User: The target is dihydrofolate reductase: MRISIIAAMAEDRVIGIENRLPWSLPADMQWFRRHTLGKPVIMGRKTFESIGRPLPKRTNVVVTGDPSYRAEGCRVVHSIDAALEAAQPAEEVMVIGGATFYQQILPRADRLYLTRVHAVIEGDAWFPSIDSSEWRETEREERPADADNPHGMAFQVLERK
The starting nanobody, numbered sequentially like the target, is: QVQLQESGGGLVQPGGSLRLSCAASGSTYSNNIMGWYRQTPGNQRELVATIDTFGDTVYADSLKGRFTISRENAENTVYLQMNSLKPEDTAIYYCKYIGLLLFDEIVEYWGQGTQVTVSS

Computed backbone of the complex, before any changes:
């Protein structure tokens, strides 16, 4: 099973502020849906609560330290290994955040789906540092800002070397 | 469902000003993009300006400097200040609303349009 991370970040690797995305980018949401639809998604509790419901047409796995936590329509687990087991059977599992969970899973990830938002944006949550010597960029698409997307962005796929 | 109520259109002389407003109501989205498009007979709707809930804006290049988009998030209302109006600005102005349900769906709504007429 391939462990993949999907994330969007602004300059300096900013991914959020106050448990929210600090941008509105429909093109990034379409990229996210394209690469997660039909695959299991794994997320921390705060990310699940920010979304507010299970994502349709995907197995939803929520990781939390609270043994009494319940989320209807989700598989609630209490460790990374339990989350990966709960996602099976699958060829690819998608880790969708948040910041703490990205940092914990990054050493085990095989693939990164990254959106680089071309903006300087203040935030309080960051994607972990990526060691470029460990990763090979296999796909890249630059996309300018447009009427509905006020920031330009690059979509990347990185494979672990 | 989101409902859009446009206002502020009308007849104005060249060089004049108008302020359009569009209020969104109903089952609105906390993350959204609102904006204005305009249409003349026989042509496609063209971008005027958009603004998101963070204040990030996009303008049609030809209108930058004469038109200013702004919004009031607490009221889900967007405004278009149109200055130095020209006969070429005569069109139906449509409010557009894009709702973003994070990690799930994008939904699009259009207003009924408001007529702006600039005539000498």
């Amino acid at each position: 099973m391939r462990i993949s991370i999907i994330a969007a970040m602004a300059e300096d690797r900013v991914i959020g502020i106050e448990n929210r995305l600090p941008w509105s980018l429909p093109a990034d949401m379409q990229w996210f849906r394209r690469h997660t639809l039909g695959k299991p998604v794994i997320m921390g509790r705060k990310t699940f609560e920010s979304i507010g419901r299970p994502l349709p047409k995907r197995t939803n796995v929520v990781v939390t330290g609270d043994p009494s936590y319940r989320a209807e329509g989700c598989r609630v687990v209490h460790s990374i290994d339990a989350a990966l087991e709960a996602a099976q059977p699958a060829e690819e599992v998608m880790v969708i955040g948040g910041a703490t969970f990205y940092q914990q899973i990054l050493p085990r990830a095989d693939r990164l789906y990254l959106t680089r938002v071309h903006a300087v944006i203040e935030g309080d949550a960051w994607f972990p540092s990526i060691d470029s010597s460990e990763w090979r960029e296999t796909e890249r698409e630059e996309r300018p800002a447009d009427a509905d997307n006020p920031h330009g962005m690059a979509f990347q796929v990185l494979e672990r070397k | 469902q989101v409902q859009l109520q446009e206002s502020g259109g009308g007849l104005v002389q060249p060089g004049g000003s108008l302020r359009l407003s569009c209020a969104a109501s109903g089952s609105t989205y906390s993350n959204n993009i609102m904006g204005w498009y305009r249409q003349t007979p026989g042509n496609q709707r063209e971008l005027v300006a958009t603004i998101d809930t963070f204040g990030d804006t996009v303008y049609a290049d030809s209108l930058k400097g004469r038109f200013t988009i702004s919004r009031e998030n607490a009221e889900n209302t967007v405004y278009l200040q149109m200055n130095s109006l020209k006969p070429e600005d005569t069109a139906i102005y449509y409010c557009k609303y894009i709702g973003l349900l994070l990690f799930d769906e994008i939904v699009e709504y259009w207003g009924q349009g408001t007529q702006v007429t600039v005539s000498s």

Model: All structures and binding effects here are computed, not measured.

User: The first design swaps L101->R and L102->G in the binder's CDR3. Both leucines graze target M29, with L101 also near R53 and L102 near L21, I51 and L55. How does it rank against the start?

Model: Above it in predicted binding, so it becomes the parent sequence. Both new residues make little contact, but binder F103 trades target L55 for T47 and I96, and binder N31 gains a hydrogen bond to target W23's backbone. The loop may settle better, though neither swap is isolated.

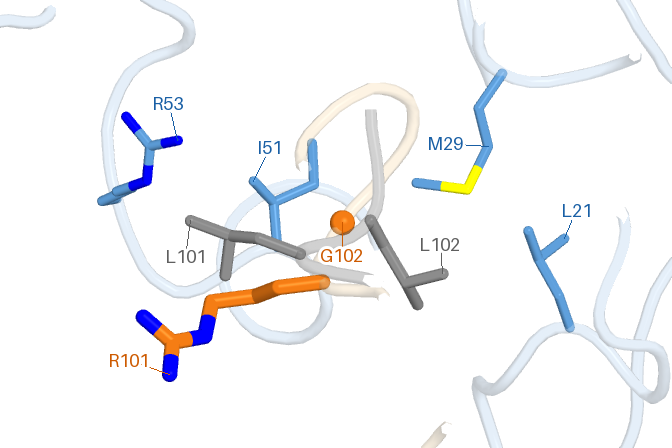
L101->R and L102->G near target L21, M29, I51 and R53, with old side chains gray, new ones orange and target residues blue. Throughout, dashed lines are the polar contacts of just the one model drawn; the text counts only contacts that most of the models share.

User: Next are D56->E and I98->N. In CDR2, D56 packs against target P150 and H151, hydrogen-bonding to the latter; in CDR3, I98 rests on target D148. Which way does binding move?

Model: Sharply downward in the prediction, with no reliable pose. A longer acid might miss H151, or asparagine might pack less well than isoleucine.

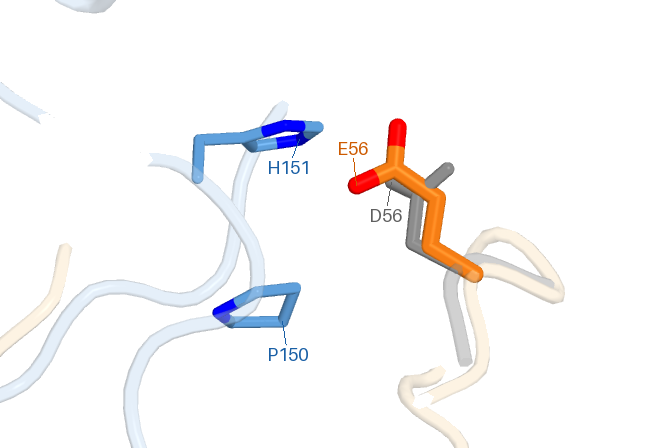
D56->E, overlaid on the parent pose, beside target P150 and H151.

User: L100 lies against target S24, P26 and M29, and E105 forms a salt bridge with target R53. True or false: L100->R with E105->A weakens binding.

Model: True, it is predicted to weaken, and the pose changes. R100 sits near target R53, while A105 makes a backbone hydrogen bond with target S50. Replacing a favorable charge pair with a repulsive one plausibly hurts.

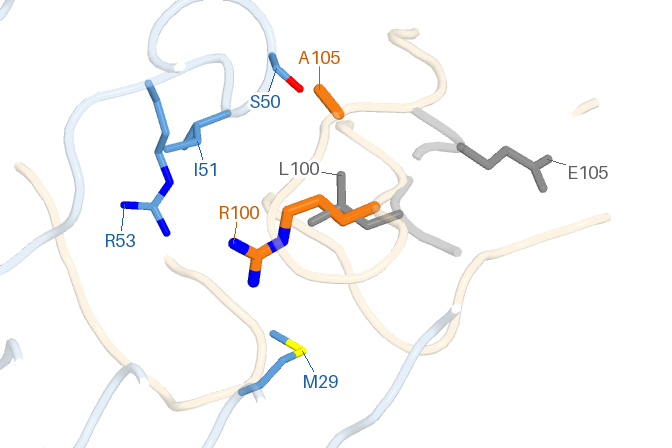
L100->R and E105->A in the new pose, with target M29, S50, I51 and R53.

User: G102 brushes target L21, M29 and I51, and E105 pairs with target R53. Should I worry about G102->S with E105->K?

Model: Yes, binding is predicted to worsen greatly. In an altered pose, S102 grazes target W23 and M29, and K105 bonds backbone to backbone with target S50. Reversing the charge that complements R53 is a likely contributor.

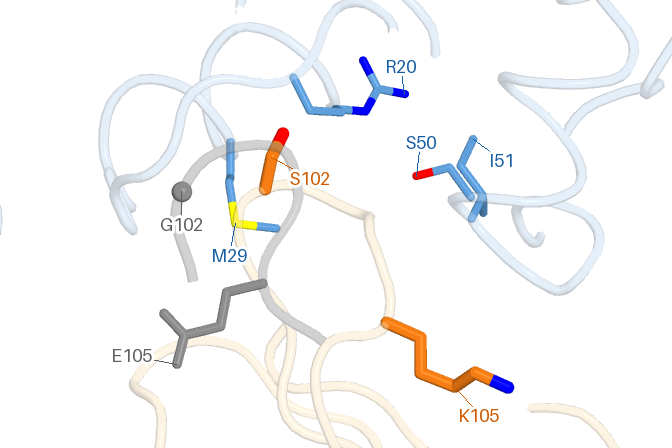
G102->S and E105->K in the new pose, with target R20, M29, S50 and I51.

User: F103 nestles among target L21, F32, T47, I51 and I96, beside the lightly contacting G102. Is G102->K with F103->Y worse than the parent sequence?

Model: Yes, it is predicted to be worse. K102 packs on target L21 and I51 and hydrogen-bonds to S50. Y103 keeps target F32 and I51 and gains L55, but loses L21, T47 and I96. The lysine may be displacing the ring.

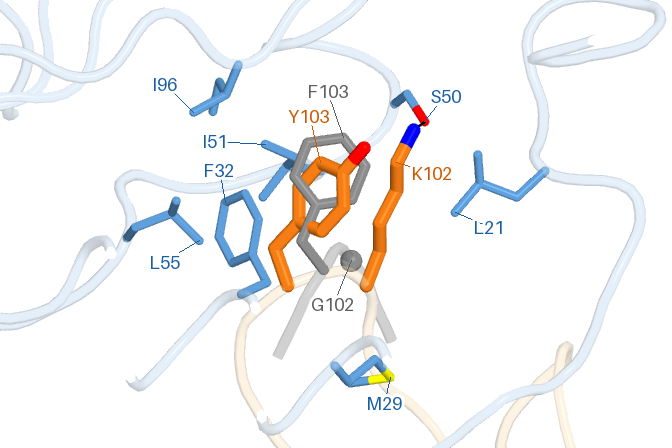
G102->K and F103->Y among target L21, F32, S50, I51, L55 and I96.

User: Where does I98->Y with E105->L rank? I98 touches target D148, and E105 pairs with target R53.

Model: Far below the parent sequence, with no dependable pose predicted. Leucine cannot form the salt bridge, and tyrosine may be too bulky beside D148.

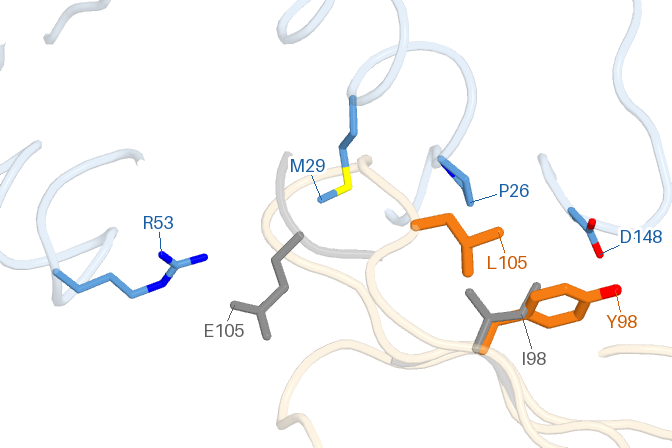
I98->Y and E105->L, overlaid on the parent pose, near target R53 and D148.

User: F54 in CDR2 covers target P22 and W23, while I106 in CDR3 meets target P26, M29 and Q30. Which direction does F54->L with I106->G take binding?

Model: Steeply downward, as modelled, and the pose is uncertain. Losing both an aromatic face and a branched side chain probably strips packing from two patches.

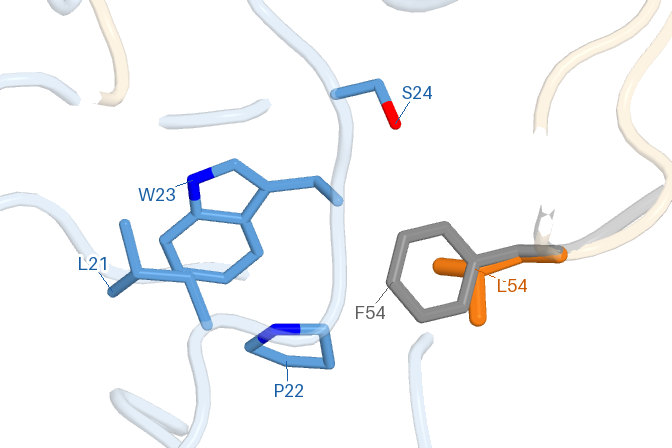
F54->L, overlaid on the parent pose, beside target P22 and W23.

User: R101 only skims target M29, and G102 skims L21, M29 and I51. True or false: R101->K with G102->L weakens binding.

Model: True, predicted binding falls steeply, and no convincing pose emerges. These faint contacts don't explain it, especially as the starting binder has leucine at 102.

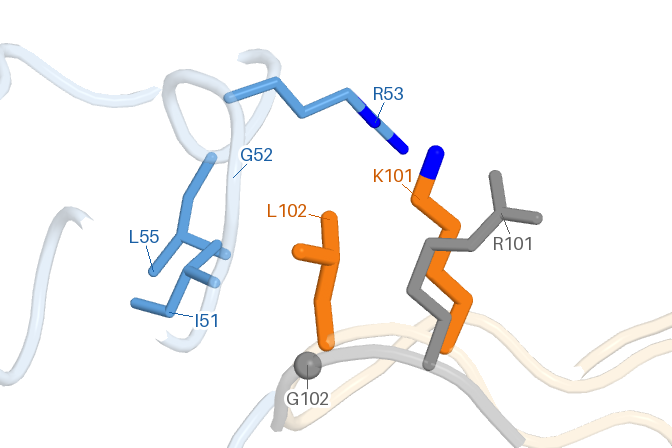
R101->K and G102->L near target I51, G52, R53 and L55.

User: Could I98->Y with G102->L wreck binding? I98 leans on target D148, and G102 grazes target L21, M29 and I51.

Model: Yes, it is expected to be far weaker, with no trustworthy pose. Both designs containing Y98 fare badly, suggesting limited room there, though it never appears alone.

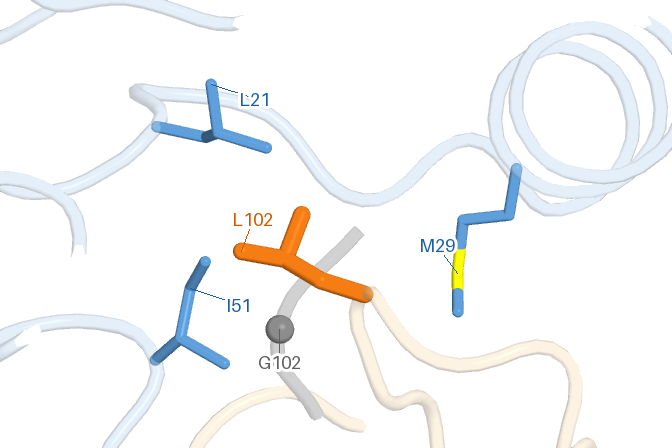
G102->L beside target L21, M29 and I51.

User: Is F54->L with L100->G worse? F54 contacts target P22 and W23, and L100 contacts target S24, P26 and M29.

Model: Yes, much worse in the prediction, and the binder has no clear placement. Both swaps shrink nonpolar side chains along the same target stretch, probably weakening its hold there.

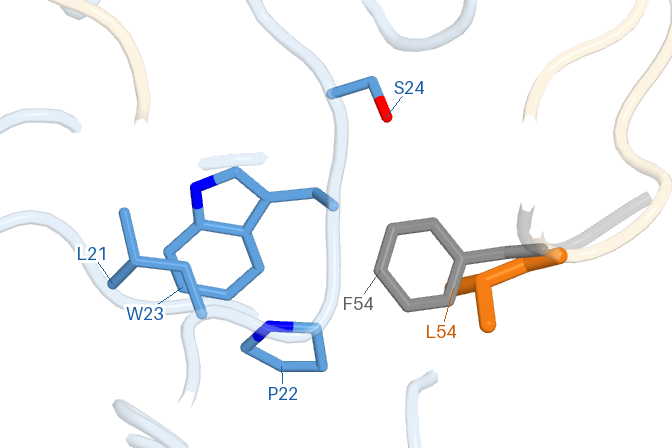
F54->L, overlaid on the parent pose, against target L21, P22, W23 and S24.

User: How does G102->L with F103->P rank? G102 brushes target L21, M29 and I51, while F103 packs among L21, F32, T47, I51 and I96.

Model: About level in predicted binding, so the parent sequence stays. L102 packs on target L21 and M29 and makes a backbone hydrogen bond to R53; P103 meets target F32, I51 and L55. Leucine may compensate for the missing ring, so position 102 can apparently hold bulk when its neighbors suit it.

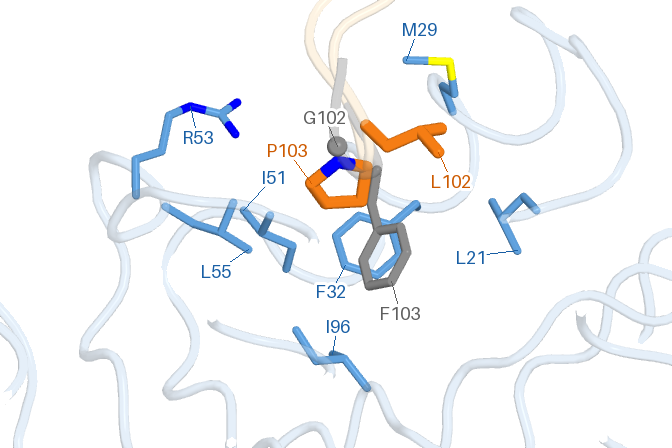
G102->L and F103->P among target L21, M29, F32, I51, R53 and L55.

User: I33 in CDR1 packs against target S24 and P26, and D104 forms salt bridges with target R33 and R58. Which way does I33->L with D104->S move binding?

Model: Downward, according to the prediction. The pose shifts, putting L33 against target R53 and letting S104 hydrogen-bond to target S50. That bond is probably a poor exchange for the salt bridges.

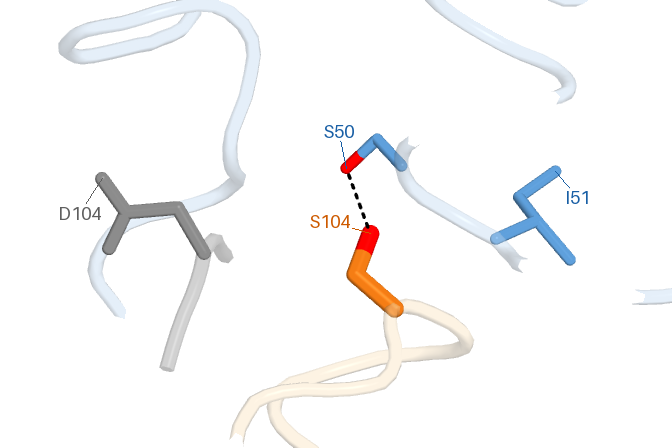
D104->S in the new pose, beside target S50 and I51.

User: True or false: I33->L with D104->F, replacing those same contacts, weakens binding.

Model: True, it is also modelled as weaker, again in a changed pose. L33 meets target R53, and F104 packs on target L21, S50 and I51. Both designs lose the acid and carry L33, so either could be responsible.

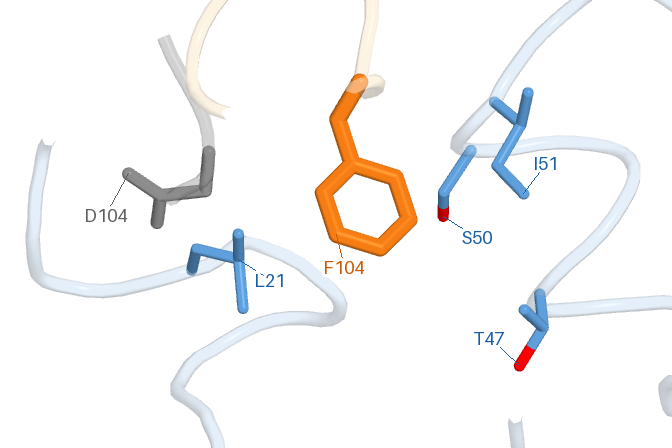
D104->F in the new pose, among target L21, T47, S50 and I51.

User: K96 in CDR3 forms a salt bridge with target D148, and L100 covers target S24, P26 and M29. Is K96->Y with L100->H cause for concern?

Model: Yes, predicted binding drops heavily, without a credible pose. Tyrosine lacks the positive charge, and polar histidine may suit the proline and methionine poorly.

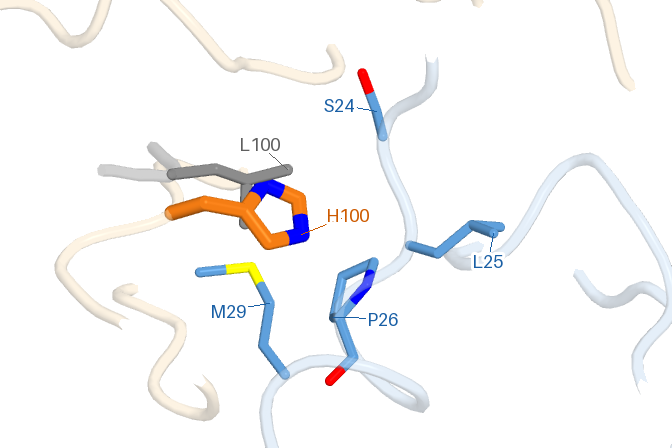
L100->H, overlaid on the parent pose, near target S24, L25, P26 and M29.

User: Is L100->S with R101->S worse? L100 packs on that same patch, and R101 grazes target M29.

Model: Yes, it is predicted to be far worse, and its placement is unresolved. Serine offers little nonpolar surface. Every replacement of L100 so far loses ground, implicating that leucine, although each has a partner swap.

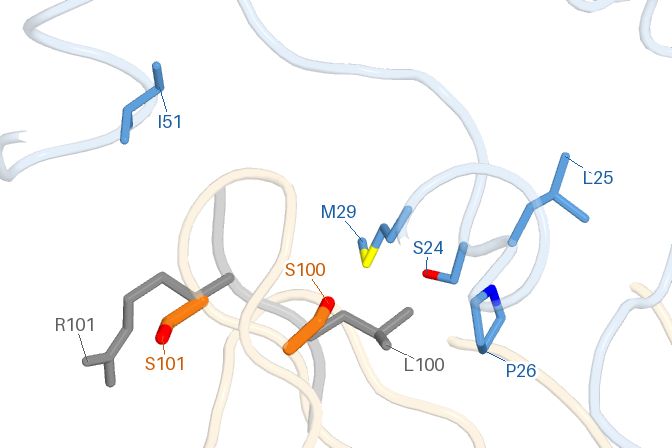
L100->S and R101->S near target S24, L25, P26, M29 and I51.

User: Where does N32->F with D56->K rank? N32 in CDR1 just reaches target S24, and D56 packs on target P150 and H151, hydrogen-bonding to the histidine.

Model: Above the parent sequence in predicted binding, and it takes over that role. Binder F32 still only brushes S24, while K56 keeps the packing without the hydrogen bond. Lysine may suit the acidic target loop carrying D146 and D148, but the contacts don't explain the gain or separate the swaps.

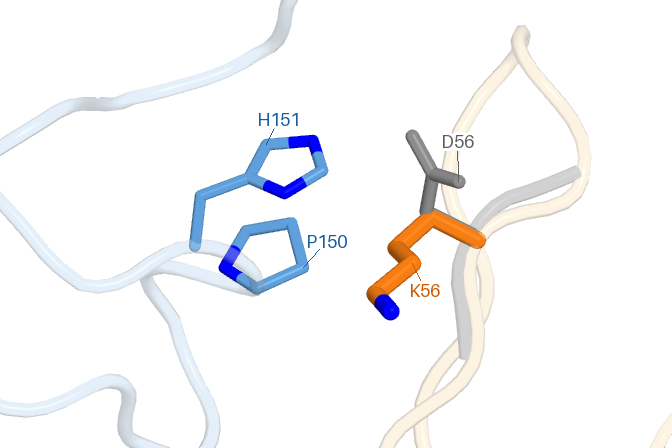
D56->K beside target P150 and H151.

User: F103 sits among target L21, F32, T47, I51 and I96, and I106 touches target P26, M29 and Q30. Which way does F103->Y with I106->V move binding?

Model: Upward in the prediction, so both swaps are kept. Y103 retains those contacts except I96, V106 retains P26 and M29, and binder D52 gains packing on target P150. The loop may seat more comfortably. Tyrosine fares worse in the design with K102, so its value probably depends on context.

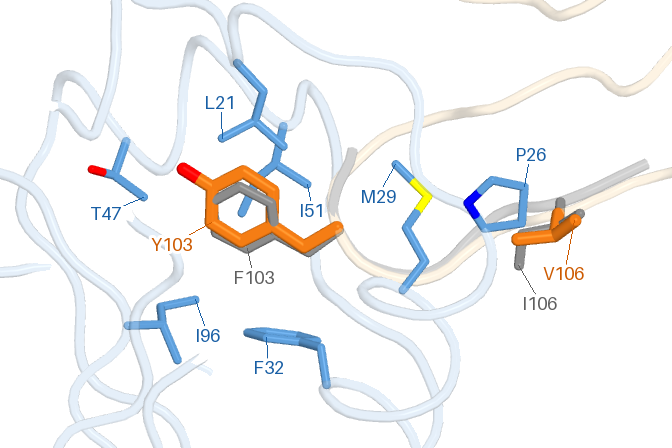
F103->Y and I106->V among target L21, P26, M29, F32, T47 and I51.

User: Which design is best overall, and what does this target want?

Model: The best carries N32->F, D56->K, L101->R, L102->G, F103->Y and I106->V: QVQLQESGGGLVQPGGSLRLSCAASGSTYSNFIMGWYRQTPGNQRELVATIDTFGKTVYADSLKGRFTISRENAENTVYLQMNSLKPEDTAIYYCKYIGLRGYDEVVEYWGQGTQVTVSS

It is predicted to bind far better than the start, with a confidently modelled interface.

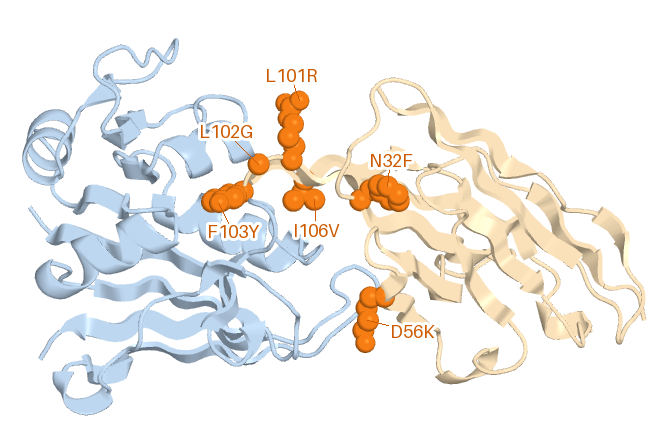
The final complex, target pale blue and binder pale orange, with changed side chains as orange spheres.

The predictions favor nonpolar packing along target P22 to M29: an aromatic at binder 54, isoleucine at 33, leucine at 100 and a branched side chain at 106. The best designs put an aromatic at binder 103 among target L21, F32, T47 and I51, beside glycine at 102, although leucine at 102 with proline at 103 holds level.

They also favor complementary charges, with binder D104 and E105 facing target R33, R53 and R58, and binder K96 pairing with target D148. Binder I98 packs on that aspartate, and lysine at 56 fits against target P150 and H151.

The predictions argue against removing those salt bridges, making position 100 small or polar, enlarging 98, or shrinking 54 and stripping 106. Because the swaps come in pairs, each single-position preference remains an inference.